Side-chain substitutions in a minibinder against a DUF4286 family protein

The target was a DUF4286 family protein from unclassified Flavobacteriales, and the starting design was a minibinder of 91 residues. All structures and outcomes described here were predicted by a model, and none has been tested experimentally.

Target sequence: MIIYNITANVDLEIVEDWLLWMKEKHIPKVLETKLFVSATINRIISNSDSGSTYAIAYKSKSLADLQKYETLFATDLRNEYNLKYSNSAPTFRTIMEIEKEF

Starting design: SEFLREAAEELVNSEYVDEEGNPVKYLFIIDEDLSGNFYKFEAHRFDGSVNVPVSKTVPKSEVKSAEDVLKIFAELREEARRELEEKLRRR

Predicted structure:
């Protein structure tokens, strides 16, 4: 199992609109590819002064499924995100392998 | 694009090994810059507990076939191999 994690640093001014769009539009589109079994959106509780940080953890069955996502769908979905939020909610990705699920 | 899809099929089906024959896994990412005029190619090499990311930004005008895409990723795989060797040598 692979966690494809996208961390966003979201400007406080737009976080309410960003959350609504992420929850109702963007994350559902990513899941509609059928290459992830689930997703969570998580607020990182920290002492950041400049914004609010969220992690969207998409769970993939395999690196092969994640490769399909990156190759076939990710470019268009990232472009959609960046058109709206590249400046106000910049992101980075972290790829993790689940060692064990209890 | 049709050539990106063609390259994707090759990348999904490919298997890689190191010089000792041990399996090596990669994740290949094609991104675009904000201007829309460049591709950013990323390769992540997973070698046990070590992830070695490498990338290259290329004008879209220079990438016209699946062969071009696969050649760029072959260069990135070689760069990642060299960076891993350098990292291990420093230990």
């Amino acid at each position: 199992m692979i966690i494809y994690n996208i961390t966003a640093n979201v400007d406080l001014e737009i976080v309410e609109d960003w959350l609504l769009w992420m929850k109702e539009k963007h994350i559902p589109k990513v899941l509609e590819t059928k290459l992830f079994v689930s997703a969570t959106i998580n607020r990182i509780i920290s002492n950041s002064d400049s914004g609010s940080t969220y992690a969207i953890a998409y769970k993939s069955k395999s690196l092969a499924d994640l490769q399909k996502y990156e190759t076939l769908f990710a470019t268009d979905l990232r472009n959609e995100y960046n058109l709206k939020y590249s400046n106000s909610a910049p992101t980075f990705r972290t790829i993790m392998e689940i060692e064990k699920e209890f | 694009s049709e050539f990106l899809r063609e390259a994707a099929e090759e990348l999904v089906n490919s298997e890689y090994v190191d010089e000792e024959g041990n399996p090596v896994k990669y994740l290949f990412i094609i991104d675009e810059d904000l201007s829309g005029n460049f591709y950013k190619f990323e390769a992540h090499r997973f070698d046990g507990s070590v992830n070695v990311p490498v990338s290259k930004t290329v004008p879209k005008s220079e990438v016209k076939s699946a062969e071009d895409v696969l050649k760029i990723f072959a260069e990135l795989r070689e760069e990642a191999r060299r960076e891993l060797e350098e990292k291990l040598r420093r230990r």

The binder's first strand formed the middle of the interface. Its Leu27 nestled among target Leu63, Leu66, Gln67 and Ile95, while the backbones of Phe28 and Ile30 made hydrogen bonds to the target. Binder Asp31 formed salt bridges with target Arg78 and Arg93, and Glu42, on the binder's second strand, also paired with Arg93. Alongside, the binder's first helix rested Ala8 on target Thr71 and Val12 on target Lys68. Each step was made from, and compared with, the best design so far, called the working design.

Step 1. L34I changed a binder loop leucine that lay against target Asn82. The modelled interaction stayed about the same, and the starting design was retained. Ile34 made no lasting contact with the target, which suggested that the touch on Asn82 had been worth little.

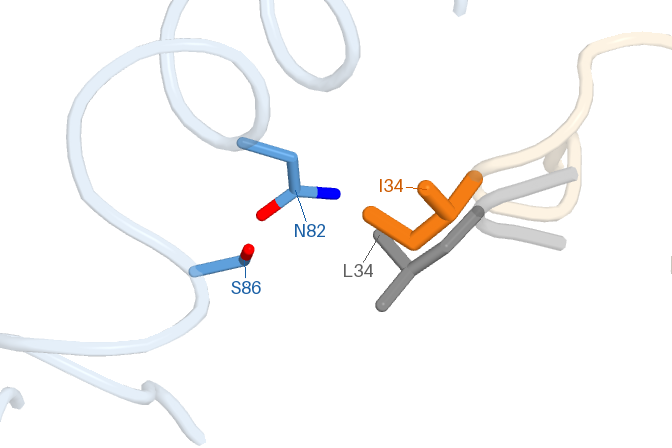
L34I near target Asn82 and Ser86, with the old side chain in gray, the new one in orange and target residues in blue. The close-ups each come from a single predicted structure, whose polar contacts are dashed; the text goes by what most predictions agree on, which may be fewer bonds.

Step 2. V12A shortened the helix residue resting on target Lys68, and Y26P replaced a strand tyrosine that only grazed target Leu63 and Gln67. By the model, this variant was less likely to bind, and it was dropped. Ala12 found no stable contact, and binder Leu27 lost target Leu63. Proline lacks a backbone amide hydrogen and may have distorted the strand, although the two effects were not separated.

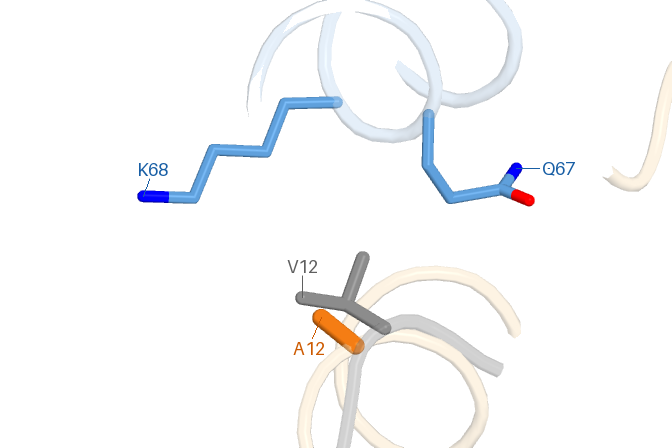
V12A with target Gln67 and Lys68.

Step 3. V12A, again at the contact with target Lys68, came with E20N in a loop and K71R in the binder's second helix, neither position having a regular target contact. The modelled interaction got stronger, and all three entered the working design. Ala12 now fitted against target Ala64, Gln67 and Lys68, and binder Glu9 gained a salt bridge to Lys68. The smaller side chain plausibly let the helix settle closer, though Asn20 and Arg71 of the binder, still without contacts, could have contributed indirectly.

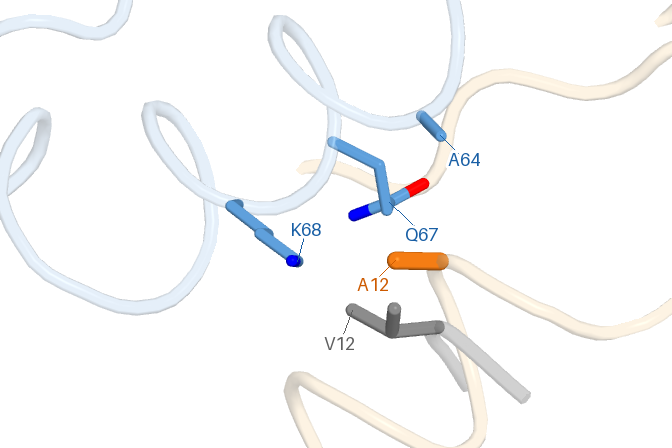
V12A beside target Ala64, Gln67 and Lys68.

Step 4. A12T enlarged that alanine, D31N neutralized the aspartate paired with target Arg78, and E32A removed a side chain that touched target Thr75 and hydrogen-bonded to Asn79. The result was a weaker modelled interaction, so none was kept. Thr12 lost target Gln67, Asn31 held Arg78 by a hydrogen bond, and Ala32 reached Asn79 through its backbone. The loss of salt bridges at binder positions 31 and 9 was one likely cost.

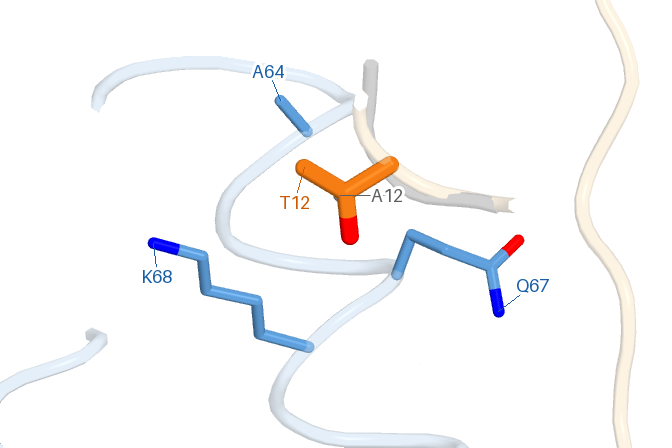
A12T facing target Ala64, Gln67 and Lys68.

Step 5. A12V restored valine where alanine met target Ala64, Gln67 and Lys68, while L27F enlarged the leucine among target Leu63, Leu66, Gln67, Glu70 and Ile95. Binding became less likely by the model, and the pair was set aside. Phe27 kept the same partners, but Val12 missed Ala64, and binder Glu9 and Leu11 lost their contacts. This fitted the idea that bulk at position 12 held the helix away.

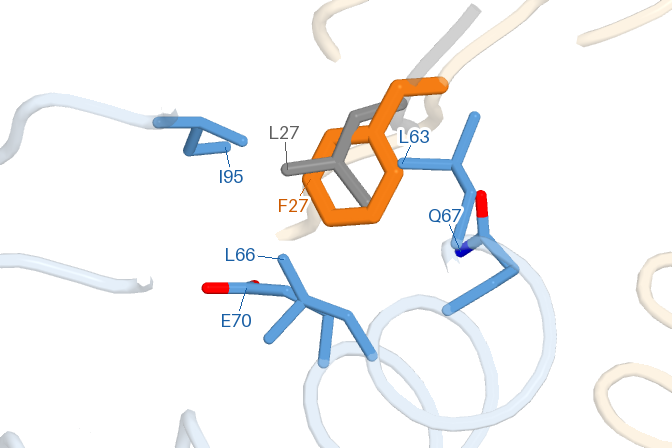
L27F among target Leu63, Leu66, Gln67, Glu70 and Ile95.

Step 6. Y26E, I29V and I30V all lay in the first strand. Tyr26 had brushed target Leu63 and Gln67, Ile29 had leaned on target Glu70 and Arg93, and the Ile30 backbone had hydrogen-bonded to target Thr75 and Arg78. The modelled interaction weakened, leaving the working design unchanged. Val30 preserved the backbone bonds, but Val29 no longer reached Arg93 and some first-helix contacts disappeared. Reduced packing may have mattered, as may the new charge at position 26.

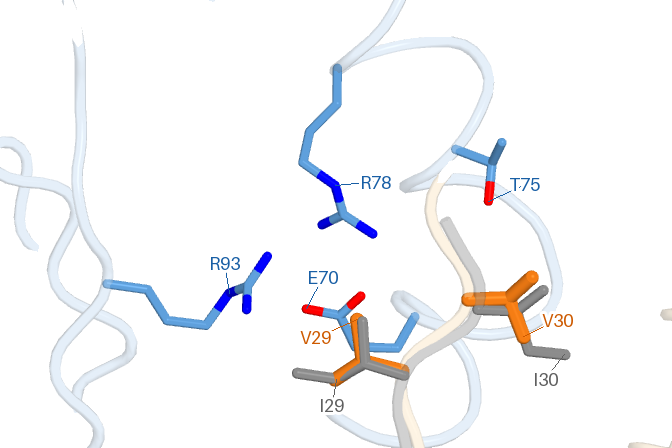
I30V and I29V with target Glu70, Thr75, Arg78 and Arg93.

Step 7. L11F altered a helix leucine touching target Gln67, L27Y the leucine in the patch around target Leu66 and Ile95, and E32N the glutamate at target Thr75 and Asn79. The model made this variant far less likely to bind, and it was discarded. Tyr27 added a hydrogen bond to target Glu70 and Phe11 kept Gln67, yet Asn32 hardly reached its partners, and binder Glu9 and Ala12 lost contacts. The larger rings may have crowded the helix, outweighing the new bond.

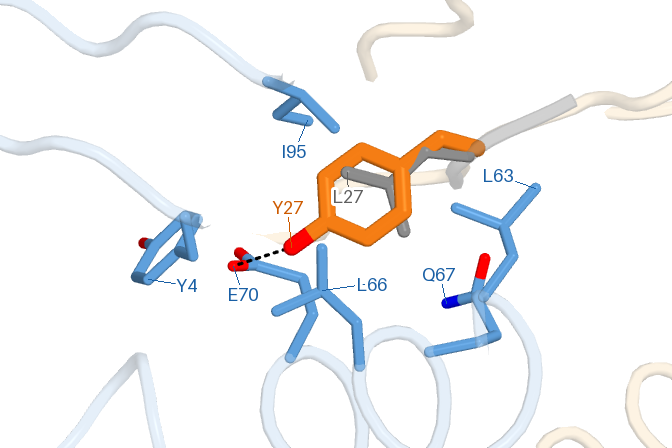
L27Y surrounded by target Tyr4, Leu63, Leu66, Gln67, Glu70 and Ile95.

Step 8. E9R reversed the charge paired with target Lys68, A12S added a hydroxyl against target Ala64, Gln67 and Lys68, and F28Y added another to the ring lying on Gln67. Together they weakened the modelled interaction and were not adopted. Tyr28 behaved much like phenylalanine, whereas Arg9 and Ser12 both lost their hold on the target. Repulsion from Lys68 and a polar group in a snug site were reasonable suspects.

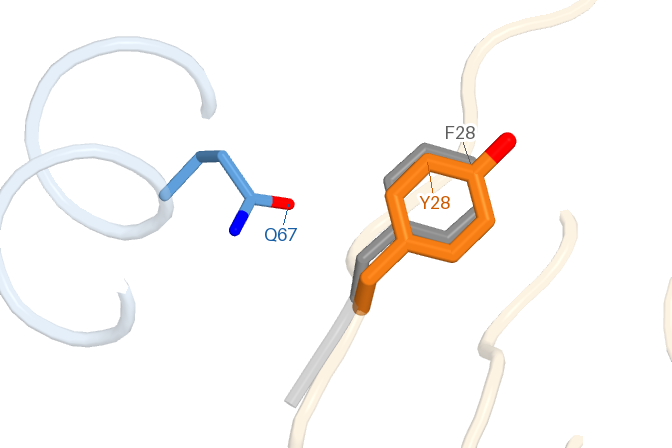
F28Y next to target Gln67.

Step 9. F28S removed the ring that lay on target Gln67, and D31H replaced the acid paired with target Arg78. The modelled interaction became much weaker, and neither was carried forward. Ser28 retained only the backbone hydrogen bond, and His31 hydrogen-bonded to Arg78 without a salt bridge. Binder Glu9 and Glu32 also lost polar contacts, so packing and electrostatics probably both suffered.

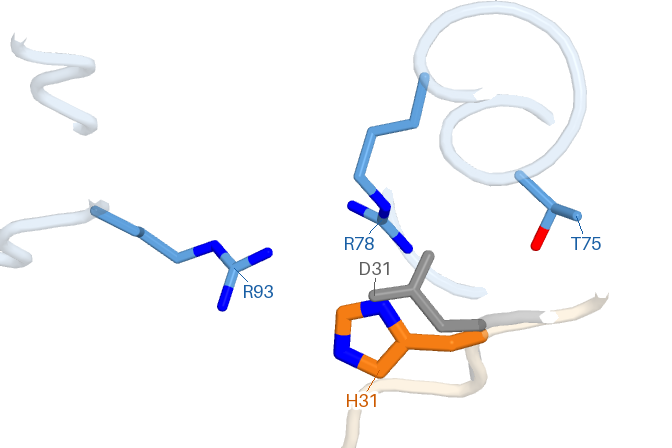
D31H with target Thr75, Arg78 and Arg93.

Step 10. S14A changed a binder loop serine that had no persistent contact with the target. By the model, the design became more likely to bind, and Ala14 joined the working design. The alanine made no such contact either, so the contacts did not explain the gain. An effect on the shape of the loop was one possibility.

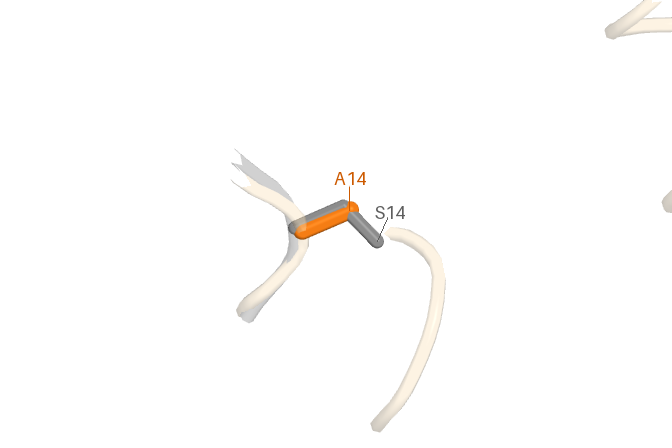
S14A, with no target residue close enough to be drawn.

Step 11. I30E put an acid in place of the isoleucine whose backbone bonded to target Thr75 and Arg78. This alone made the modelled interaction much weaker, and isoleucine stayed. Glu30 kept only the bond to Arg78, and binder Ala8, Leu11 and Ala12 lost packing, despite new contacts from binder Leu34 and His44. Isoleucine favors strands and may have supported the fold that presented strand and helix together.

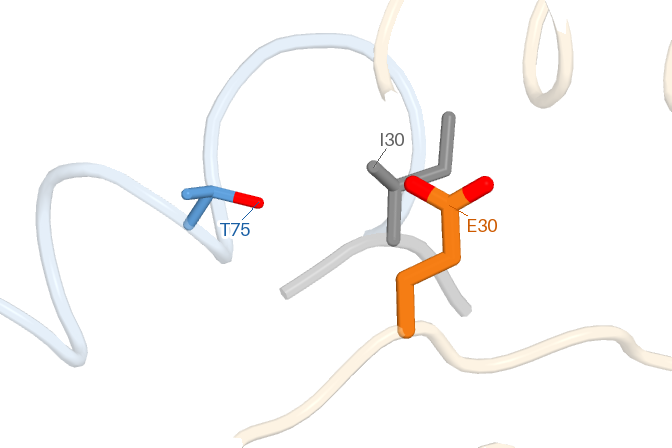
I30E beside target Thr75.

Step 12. In the first helix, L4S replaced a leucine that skimmed target Thr71 and Leu72, and E9Y replaced the partner of target Lys68. Predicted binding became far less likely, and both were rejected. Ser4 only grazed Thr71, Tyr9 found no stable partner, and binder Ala12 lost target Gln67. As in step 8, losing the salt bridge was a plausible cause, but it was not tested alone.

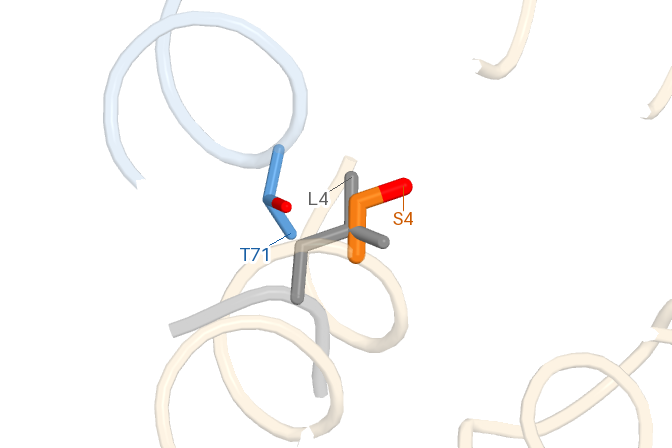
L4S near target Thr71.

Step 13. Y26V changed the tyrosine at the interface's edge, I29A trimmed the side chain on target Glu70 and Arg93, and D31R reversed the charge facing target Arg78. A much weaker modelled interaction followed, and the working design stood. Arg31 paired with Glu70 but sat close to both target arginines. Ala29 lost Arg93, and binder Ile30 lost its backbone bond to Arg78. Charge repulsion probably compounded the poorer packing.

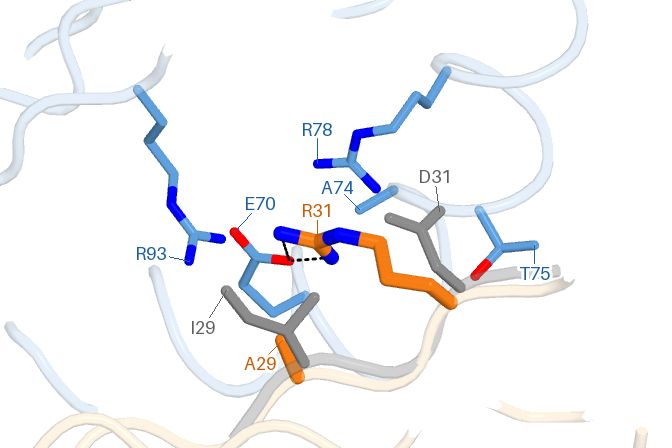
D31R and I29A with target Glu70, Ala74, Thr75, Arg78 and Arg93.

Step 14. Y26E was now tried alone, at the tyrosine that lightly touched target Leu63 and Gln67. The variant was far less likely to bind, by the model, and was not kept. Glu26 still brushed Leu63, and binder Ala12 lost Gln67. Such modest changes hardly accounted for the outcome, suggesting that the tyrosine mattered to the binder's own structure.

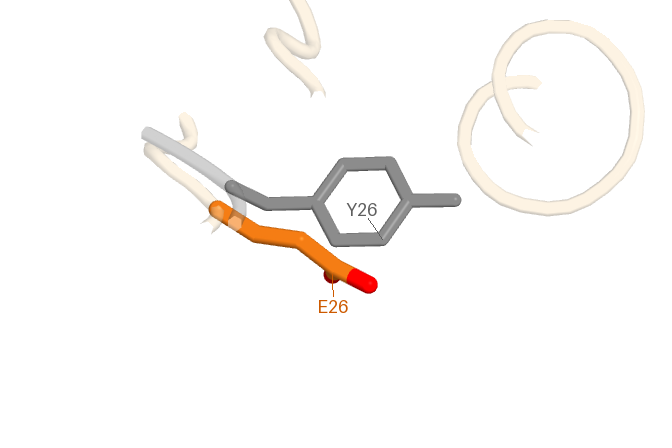
Y26E, with no target residue near enough to appear.

Step 15. L4I and Y26F altered residues in glancing contact with target Thr71 and Leu72, and with Leu63 and Gln67, respectively, while D31Q removed the charge paired with target Arg78. The modelled interaction weakened sharply, so all three were dropped. Ile4 and Phe26 remained marginal. Gln31 touched Arg78 and hydrogen-bonded to target Arg93, which may have been a poor exchange for the salt bridge.

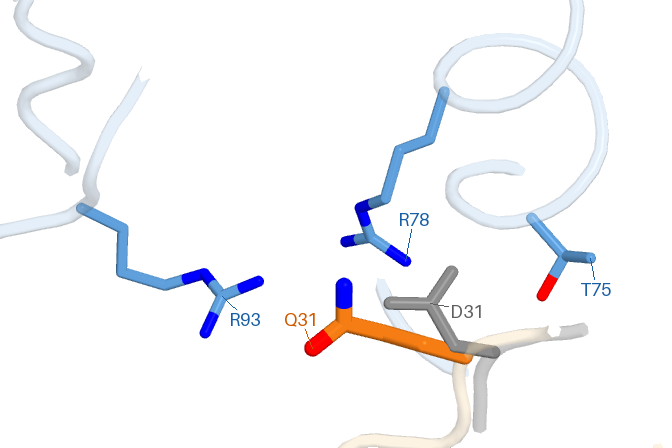
D31Q facing target Thr75, Arg78 and Arg93.

Step 16. R5E reversed the charge of a helix residue resting on target Leu72, and S65T changed a binder loop residue without a regular target contact. The modelled interaction grew stronger, and both passed into the working design. Glu5 still lay on Leu72 and Thr65 gained no partner, so the contacts offered no explanation. A more acidic helix might have suited the region around target Lys68, but neither substitution could be credited alone.

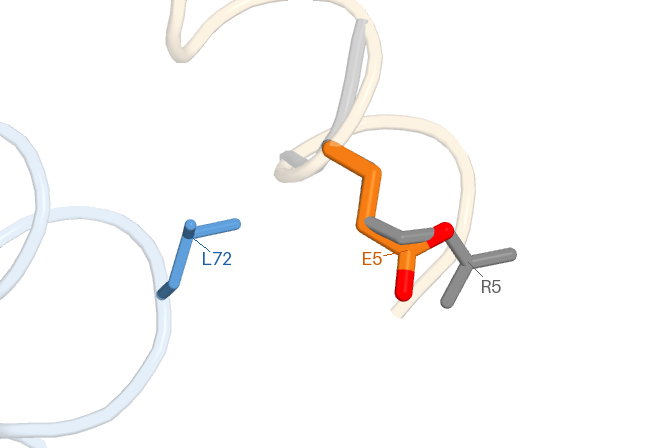
R5E against target Leu72.

Step 17. A8S added a hydroxyl against target Thr71 and Leu72, Y26F took one from the tyrosine skirting target Leu63 and Gln67, and E32V replaced the glutamate at target Thr75 and Asn79. The model rated binding less likely, and the set was left behind. Ser8 and Phe26 kept the same neighbors, while Val32 touched only Thr75. The missing hydrogen bond to Asn79 was the most visible candidate for the decline.

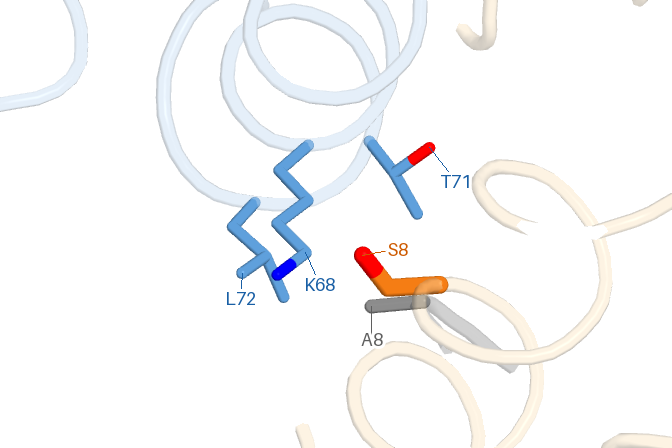
A8S with target Lys68, Thr71 and Leu72.

Step 18. A8G removed the methyl group on target Thr71 and Leu72, and K25R exchanged a strand lysine that touched target Leu63 and paired with Glu97. The modelled interaction was much weaker, and neither was retained. Arg25 reproduced the lysine's contacts. Gly8 traded its packing for a backbone hydrogen bond to Thr71, and binder Glu9, Ala12 and Phe46 lost contacts. Glycine, which tends to destabilize helices, seemed the likelier cause.

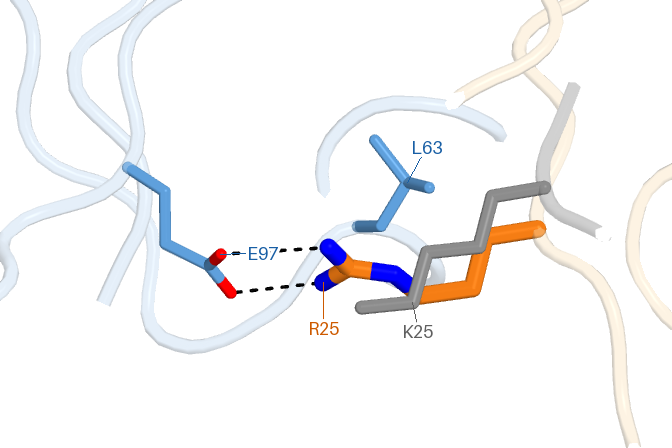
K25R with target Leu63 and Glu97.

The best design overall was the one from step 16, carrying R5E, V12A, S14A, E20N, S65T and K71R. By the model it was far more likely to bind than the starting design, and its interface was predicted with confidence.

Final design: SEFLEEAAEELANAEYVDENGNPVKYLFIIDEDLSGNFYKFEAHRFDGSVNVPVSKTVPKSEVKTAEDVLRIFAELREEARRELEEKLRRR

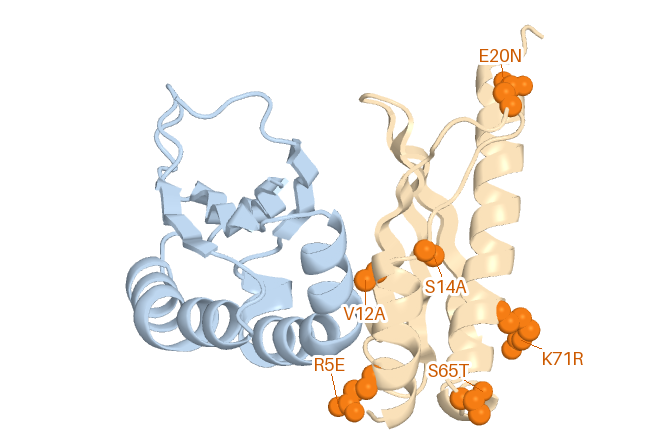
The whole final complex, with the target in pale blue, the binder in pale orange and the side chains that differ from the start as orange spheres.

Against this target, the predictions favored keeping the binder's first strand intact. That meant aliphatic Leu27 on target Leu66, Gln67 and Ile95, aromatic Phe28 on Gln67, Ile29 reaching target Glu70 and Arg93, and backbone hydrogen bonds from Phe28 and Ile30. Around these, they favored complementary polar groups: binder Lys25 for target Glu97, Asp31 for Arg78, Glu32 for Asn79 and Glu42 for Arg93. Binder Phe46 covered target Leu63 and Ile95.

On the first helix, the preferred pattern was alanine at the close-fitting positions 8 and 12, Leu11 on target Gln67, Glu5 on target Leu72 and an acid at position 9 for target Lys68. Every variant that gave up the acid at 9, 31 or 32, enlarged Leu27, shortened Ile29 or replaced either alanine fared worse, though always alongside other substitutions. The clearest thing to avoid was glutamate in place of binder Tyr26 or Ile30, since either alone greatly weakened the modelled interaction, even though those side chains had little direct contact with the target.